# Nanobody variants against an XdhC Rossmann domain-containing protein

The target was an XdhC Rossmann domain-containing protein from a Gemmatimonadota bacterium.

Target sequence (possibly a single domain): MRTATAWDAGPLKTFEPLRADRPPGAAATLTRDGRFMEERLTLAPRVLVFGAGHVGAAIARAAAAAGFRVVVVDDRADYADASRFPDGIAVLAAEVEAALTRYPLTSTDAVVIATRGHRNDALILERVAPSAAGYVGLLGSRRKKIVVTKGLTTAGVPAKSLRRVRVPVGLAIGAVTPEEIAVSVVAELIAWRRRAS

Starting nanobody, numbered sequentially along the chain: QVQLVETGGGLVQPGGSLKLSCAASGSPLTMYSTGWYRQAPGKQRELVATMFLSGYTNSEDSVKGRFTISRDNAKNTVYLQMNSLKPEDTAVYYCNAFDVLDISNNYWGQGTQVTVSS

Co-folded model of the target and the binder:
């Protein structure tokens, strides 16, 4: 239809292109004088998920859908397989020390620990709990927190570093499935992110 | 269960070096948090150095830069390299291994004497 293709709605709005070095999550704002104001981009928080099993993968997918920059880490190469995850989720087959070398933690980073077993969880937590990460969550029960905390404190991890660890990770909403657990975790991550701003 | 046997203690002059060994049998040391402790006469046993589950190590402030903990998984042995020894390092040195998931599973060697004296 020729008249439909020739008819454009209202005046064109002009937008300044975002710079390539800007972090995602920024928004454009039009000023009252009609000029595009350059946004001050803030880097979206990064979430490192240790463990690419069913629960860890569900958390990673839900966090990515909520706008977090997600890295999944598992020391088992067949679990740390990028084909298991949507585009945009970084996947790393590594042990904890190599992962932290590749992705050094800052106060804007969150870590969620959801590995295949209590020993692997403790192994990761001993390095992550005293780190600069702004959020540390551990999949498991309150009983698991008590056991792991006592053992790691006895091994020499500062008790202050362990007290900030969220166990069970996620909001207490009665979640039972991997997907429900992921929702509860991402809800807590959102609350953390918004409270820190 | 794990059994721990320390060796390598002895008499050494100030400024000297010693390397302590803790040979383990029964279970792999990689299953445990391991460390070295020392007890000087009249004092409480104190942590000197730790080998965490991850393989990360830490030496306590009093020995940092002088003592290094290491592990050889093939020999199932943890070591303490002690350099620049001082008289205040004189103590019985103990190897420890424990399960961070059940701290009642806590194993000690018999200890080895280190004496730093001119």
């Amino acid at each position: 239809m020729r008249t439909a293709t020739a008819w454009d709605a209202g005046p064109l709005k002009t937008f300044e292109p975002l710079r390539a070095d800007r972090p995602p999550g920024a928004a454009a704002t039009l000023t009252r004088d009609g000029r595009f104001m350059e946004e001050r981009l803030t880097l979206a928080p990064r979430v490192l998920v240790f463990g690419a099993g069913h629960v860890g993968a569900a958390i990673a997918r839900a966090a990515a859908a909520a706008g977090f920059r997600v890295v999944v880490v598992d020391d088992r190469a067949d679990y740390a397989d990028a084909s298991r995850f949507p585009d945009g989720i970084a996947v790393l087959a590594a042990e904890v020390e190599a992962a932290l070398t590749r992705y050094p933690l800052t106060s804007t980073d969150a870590v969620v620990i959801a590995t295949r077993g209590h020993r692997n969880d403790a192994l990761i937590l001993e390095r992550v709990a005293p780190s600069a990460a702004g959020y540390v969550g551990l999949l498991g029960s309150r009983r698991k927190k008590i056991v792991v905390t006592k053992g790691l404190t006895t091994a020499g991890v500062p008790a202050k570093s362990l007290r900030r660890v969220r166990v069970p990770v996620g909001l207490a909403i009665g979640a039972v499935t991997p997907e429900e657990i992921a929702v509860s975790v991402v809800a807590e991550l959102i609350a953390w992110r918004r409270r820190a701003s | 269960q794990v059994q721990l046997v320390e060796t390598g203690g002895g008499l050494v002059q100030p400024g000297g070096s010693l390397k302590l060994s803790c040979a383990a049998s029964g279970s792999p040391l990689t299953m445990y948090s391991t460390g070295w402790y020392r007890q000087a006469p009249g004092k409480q046993r104190e942590l000197v150095a730790t080998m965490f589950l991850s393989g990360y190590t830490n030496s306590e402030d009093s020995v940092k830069g002088r003592f290094t903990i290491s592990r050889d998984n093939a020999k199932n042995t943890v070591y303490l390299q002690m350099n620049s020894l001082k008289p205040e390092d004189t103590a019985v040195y103990y190897c420890n291994a424990f399960d961070v998931l059940d701290i009642s599973n806590n194993y000690w060697g018999q200890g080895t004497q280190v004496t730093v004296s001119s």

All structures here were modelled, and every effect on binding is a prediction drawn from them, not a measurement.

## Binder loops facing target H118–R127 and A155–G156

The first candidate combined L53D in CDR2 with L101V in CDR3, and computed binding fell steeply. In the starting design, binder L53 lay against target A122 and L123 and made a backbone hydrogen bond with E126, while binder L101 rested on target H118 and R119. The candidate could not be placed reliably, so its own contacts were unknown. Aspartate may have been unwelcome on a nonpolar patch next to acidic E126, and valine may have been too short. The starting design remained the parent sequence.

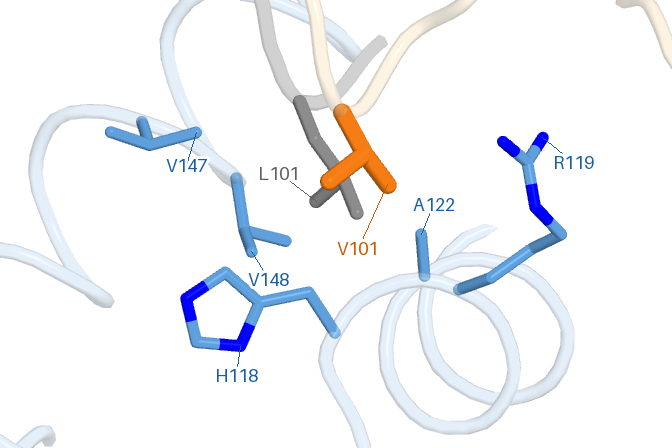
The L101V swap near target H118, R119, A122, V147 and V148, with the old side chain in gray, the new one in orange and target residues in blue. Each close-up shows one of several predicted models, with close polar atoms joined by dashes; the text counts only contacts that most of the models share.

Pairing S33I in CDR1 with Y56K in CDR2 was expected to reduce affinity greatly. Binder S33 had only grazed target A155, and the ring of binder Y56 had leaned on target R127. No dependable complex emerged. Lysine would have set a positive charge beside that arginine, and isoleucine might have crowded a space suited to serine. Neither swap was kept.

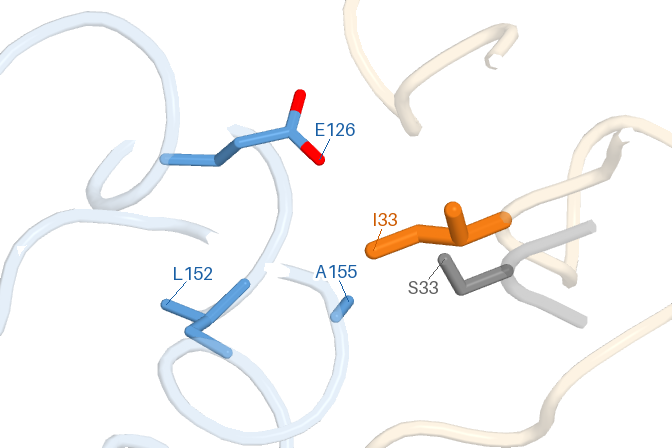
Binder swap S33I with target E126, L152 and A155.

With N58R alone, in CDR2, computed binding went up. Binder N58 had made no lasting contact, whereas the arginine hydrogen-bonded to the backbone of target G156, in a loop. Its long side chain, tipped with hydrogen-bond donors, apparently bridged a gap that asparagine could not. This candidate became the parent sequence.

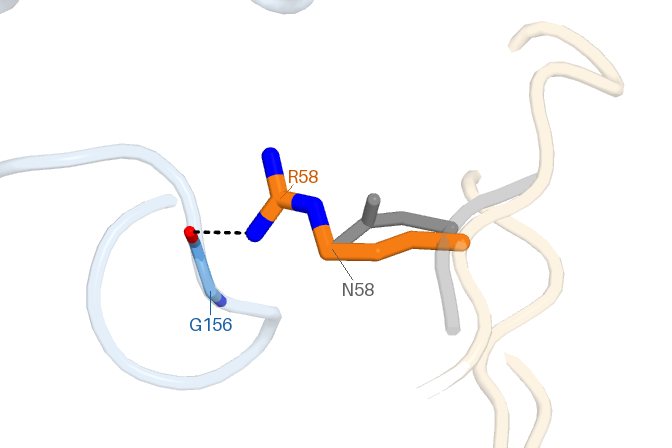
The N58R swap beside target G156.

## CDR3 at target H118, R119 and K150–A155

The CDR3 swaps F98A and I103T were together expected to hurt binding severely. Binder F98 had covered target T154 and A155, and binder I103 had lain along target K150, whose side chain is largely hydrocarbon. Both replacements offered less nonpolar surface, a plausible reason why the model found no convincing arrangement. The pair was dropped.

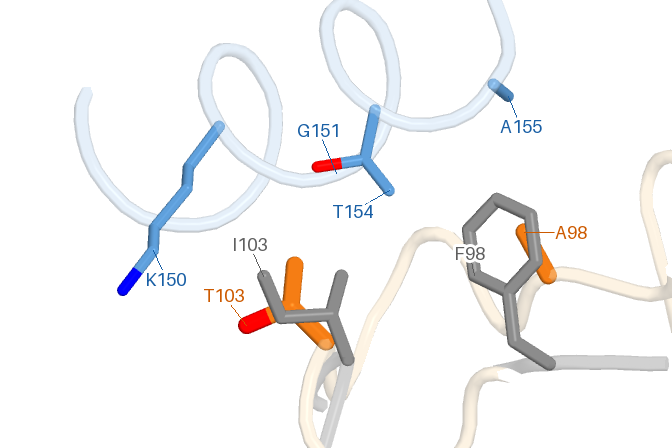
Swaps I103T and F98A with target K150, G151, T154 and A155.

A candidate carrying D99T and I103R showed a large fall in computed binding. In the parent sequence, binder D99 formed a salt bridge with target R119, which neutral threonine could not reproduce. Arginine at binder position 103 would also have brought like charge close to target K150. Either could account for the uncertain placement, and the parent sequence stood.

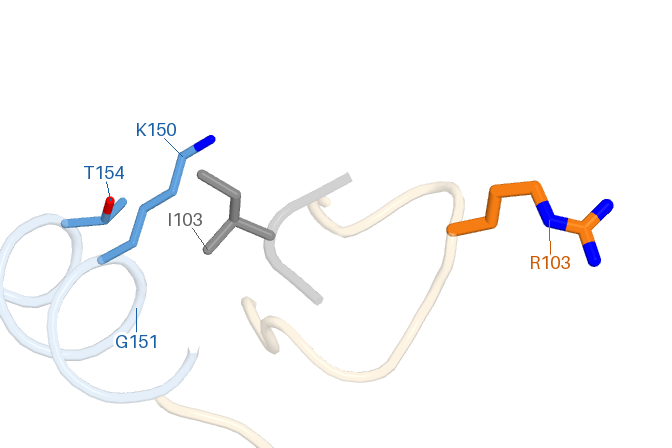
I103R near target K150, G151 and T154, with the variant overlaid on the earlier design's pose.

F98N with D99E was expected to lower affinity sharply. Asparagine put a small polar amide where the binder's phenyl ring had met target T154 and A155. Glutamate preserved the negative charge facing target R119, but its extra methylene could have altered the salt bridge's geometry. With no trustworthy complex to inspect, the two effects could not be separated, and both swaps were set aside.

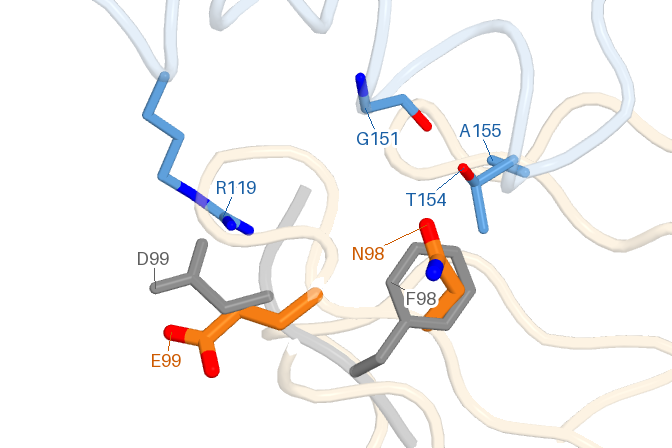
F98N and D99E alongside target R119, G151, T154 and A155.

The single swap L101I left computed binding essentially unchanged. Isoleucine met target H118 and R119 just as leucine had, suggesting that the site accepted either branching pattern in a hydrophobic side chain of this size. Elsewhere, binder F52 lost its contact with target A155, at no evident net cost. The parent sequence still carried only N58R.

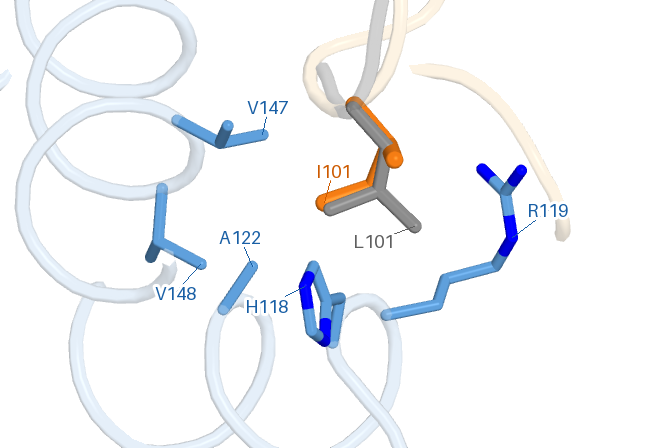
L101I among target H118, R119, A122, V147 and V148.

## CDR2 at target L123–R127 and G156

Computed binding dropped heavily when S54L was combined with Y56S. Binder S54 had nestled against target L123 and hydrogen-bonded to E126 through both its backbone and its side chain. Leucine had no hydroxyl to offer, and serine at binder position 56 could not replace the ring that had met target R127. These losses may explain why the binding mode was unresolved. The candidate was discarded.

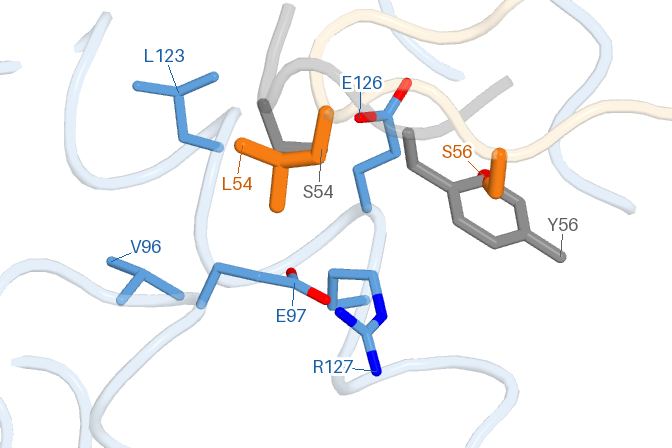
S54L and Y56S with target V96, E97, L123, E126 and R127.

R58V was expected to reduce affinity. The hydrogen bond from binder R58 to the backbone of target G156 disappeared, and valine made no consistent contact in its place. Together with the earlier asparagine result, this suggested that the position needed both reach and a hydrogen-bond donor. Arginine stayed.

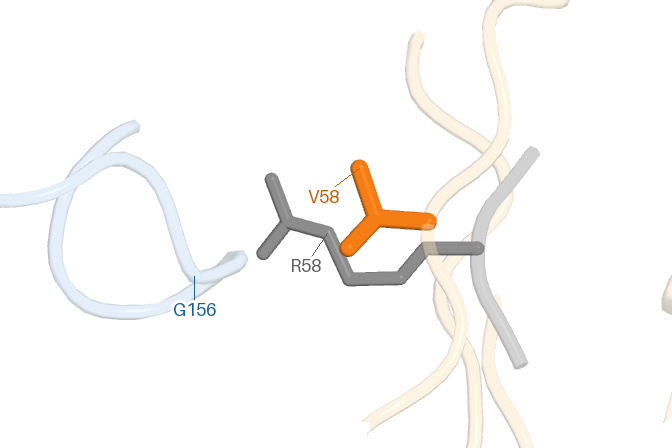
The R58V swap beside target G156.

## The helical surface around target A122 and G151–A155

Two glutamine swaps in CDR3, V100Q and L101Q, sent computed binding far down. Binder V100 had fitted against target G151 and L152, where glycine's lack of a side chain lets a compact group approach the helix closely. Binder L101 had contacted target H118 and R119. Flexible amides were probably poor substitutes for these hydrophobic groups, although the modelled complex was too uncertain to show how. Neither was retained.

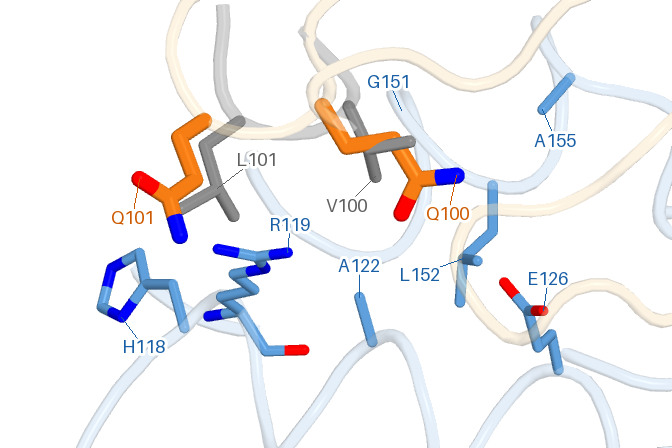
V100Q and L101Q with target H118, R119, A122, E126, G151, L152 and A155.

F52H together with L53A, both in CDR2, was expected to hurt considerably. Binder F52 had spanned target E126, A155 and G156, and binder L53 had covered target A122 and L123. Histidine was a smaller, more polar ring, and alanine removed most of the neighbouring side chain. The combined loss of hydrophobic surface may have left the nanobody without a well-defined position. The parent sequence was unchanged.

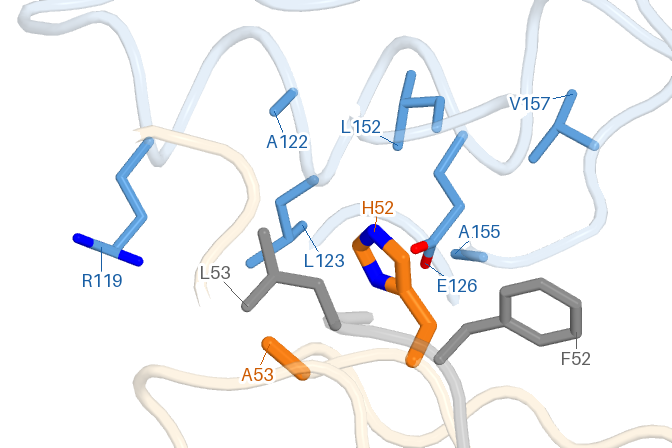
F52H and L53A overlaid on the earlier design's pose, near target R119, A122, L123, E126, L152, A155 and V157.

The combination of F98L and L101I was expected to enhance affinity. Binder L98 kept the contacts with target T154 and A155, binder I101 kept those with target H118 and R119, and binder F52 gained one with target V157. Because L101I alone had been neutral in the same parent sequence, the gain pointed to F98L, either by itself or in concert with I101. The smaller, still hydrophobic leucine may have let the surfaces settle more closely. Both swaps joined R58 in the new parent sequence.

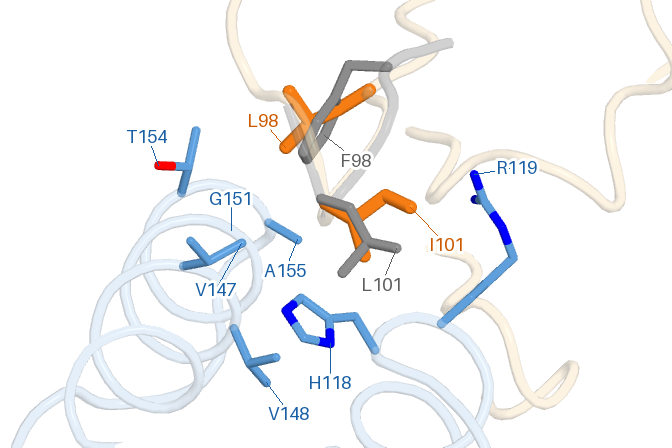
L101I and F98L with target H118, R119, V147, V148, G151, T154 and A155.

For T50V in CDR2 plus V100D in CDR3, computed binding went down by a wide margin. Binder T50 had only brushed target A155, and valine kept its shape while removing its hydroxyl. Aspartate at binder position 100 would have pressed a charge against target G151, probably at a high cost in lost hydration. No credible complex was obtained to test that reading, and the pair was abandoned.

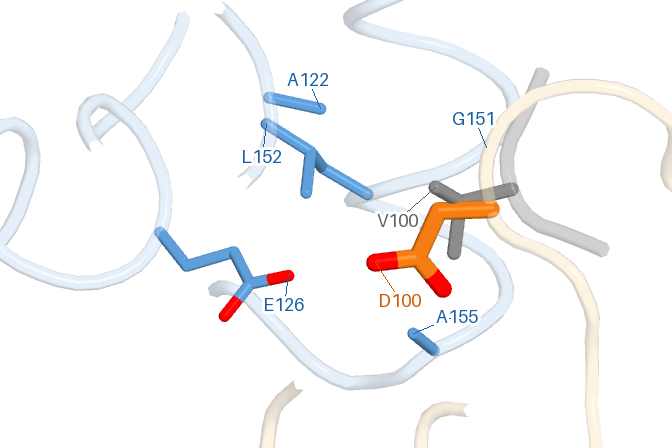
V100D near target A122, E126, G151, L152 and A155.

S33A in CDR1 with L53M in CDR2 was expected to help greatly. Like the serine before it, binder A33 made only marginal contact with target A155. Binder M53 preserved the contacts with target A122 and L123 and the backbone hydrogen bond with E126, and now also lay against E126.

Other binder residues gained contacts too: T50 hydrogen-bonded to the backbone of target A155, Y56 reached target P130, and R58 met target P158. Flexible methionine, the less polar alanine, or both may have allowed CDR2 to seat more fully, but neither swap was tested alone. Both were carried into the parent sequence.

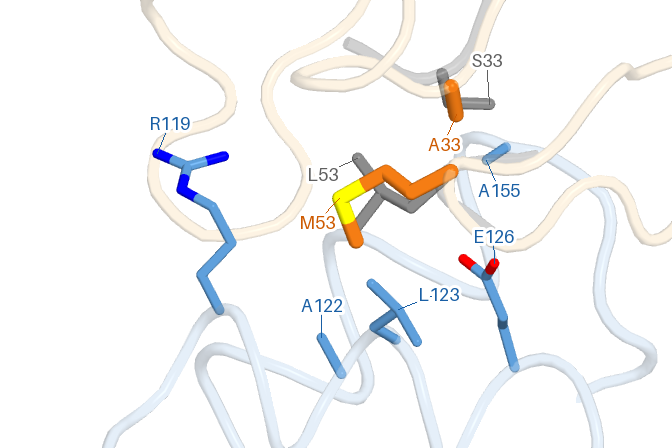
L53M and S33A with target R119, A122, L123, E126 and A155.

## Ring and hydroxyl side chains across CDR2 and CDR3

Computed binding declined drastically with F52Q and S54D. Glutamine removed the binder ring that had lain across target E126, A155 and V157. Aspartate replaced the serine hydroxyl bonded to target E126 with a carboxylate likely to repel it. The model could not settle on a bound arrangement, and the parent sequence was retained.

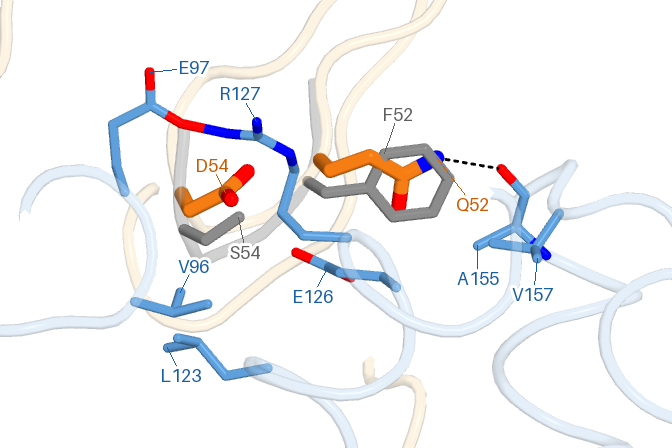
S54D and F52Q with target V96, E97, L123, E126, R127, A155 and V157.

Introducing tyrosines through L98Y and I101Y was expected to weaken affinity substantially. Binder L98 had rested on target T154 and A155, and binder I101 on target H118 and R119. Position 98 had accommodated phenylalanine earlier, so a ring as such was unlikely to be the problem there. The added hydroxyl, or the bulk at position 101, might explain the lack of a reliable fit. Neither swap was adopted.

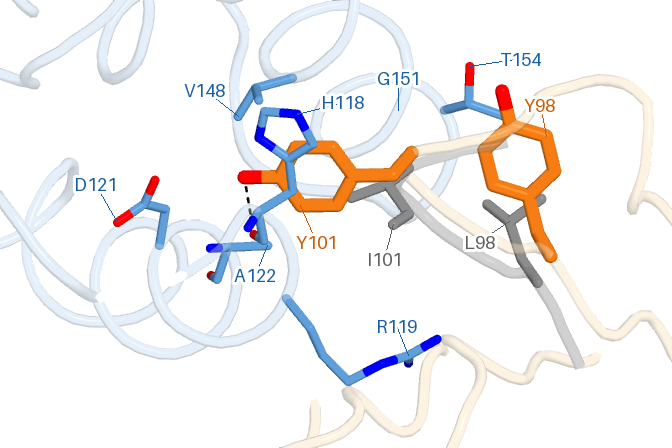
I101Y and L98Y with target H118, R119, D121, A122, V148, G151 and T154.

A candidate with Y56K and V100T was expected to hurt binding badly. Lysine again put positive charge near target R127, while removing the binder ring that now also touched target P130. Threonine matched the shape of binder V100 but brought a hydroxyl to the nonpolar contact with target G151 and L152. The complex was poorly determined, leaving each swap's share unknown, and the parent sequence stayed as it was.

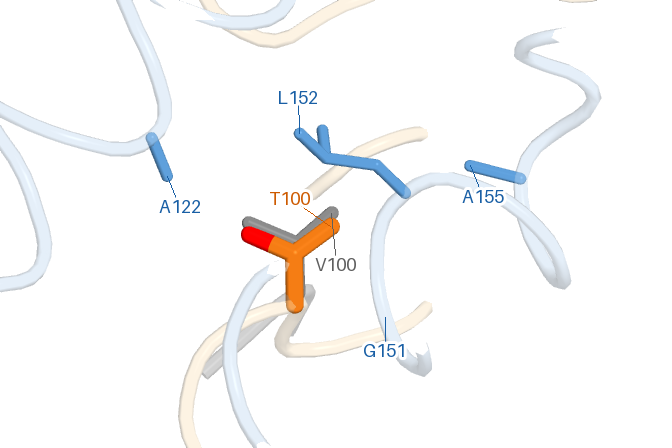
V100T near target A122, G151, L152 and A155.

## The complete interface

The best design carried S33A, L53M, N58R, F98L and L101I. Its interface was modelled with confidence, and its computed binding was far above that of the starting nanobody.

Final sequence: QVQLVETGGGLVQPGGSLKLSCAASGSPLTMYATGWYRQAPGKQRELVATMFMSGYTRSEDSVKGRFTISRDNAKNTVYLQMNSLKPEDTAVYYCNALDVIDISNNYWGQGTQVTVSS

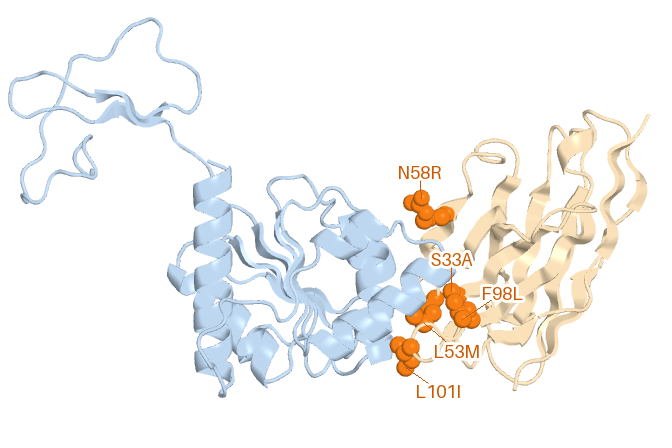
The whole final complex, with the target in pale blue, the binder in pale orange and side chains that differ from the start as orange spheres.

## What the predictions favored at this site

The predictions favored hydrophobic side chains of moderate size against the target's helices. These were binder M53 at target A122, L123 and E126, L98 at T154 and A155, V100 at G151 and L152, isoleucine or leucine at position 101 against H118 and R119, and I103 at K150. Rings were favored in CDR2, with binder F52 across target E126, A155 and V157, and Y56 against R127 and P130. A small alanine at binder position 33 accompanied M53 in the largest gain.

The favored polar groups each had a specific partner. Binder D99 paired with target R119, which also hydrogen-bonded to the backbone of binder M31. Target E126 engaged the hydroxyl of binder S54 and the backbone of residues 53 and 54. Binder T50 and R58 reached the target backbone at A155 and G156, respectively, and the benefit of that long arginine was the one most clearly isolated.

The predictions argued against acidic groups near target E126, basic groups near R127 or K150, and disturbing the salt bridge to R119. They also disfavored polar, much smaller or much bulkier replacements at the hydrophobic contacts. Because these warnings came from paired swaps without reliable structures, they applied more firmly to the combinations than to any single residue.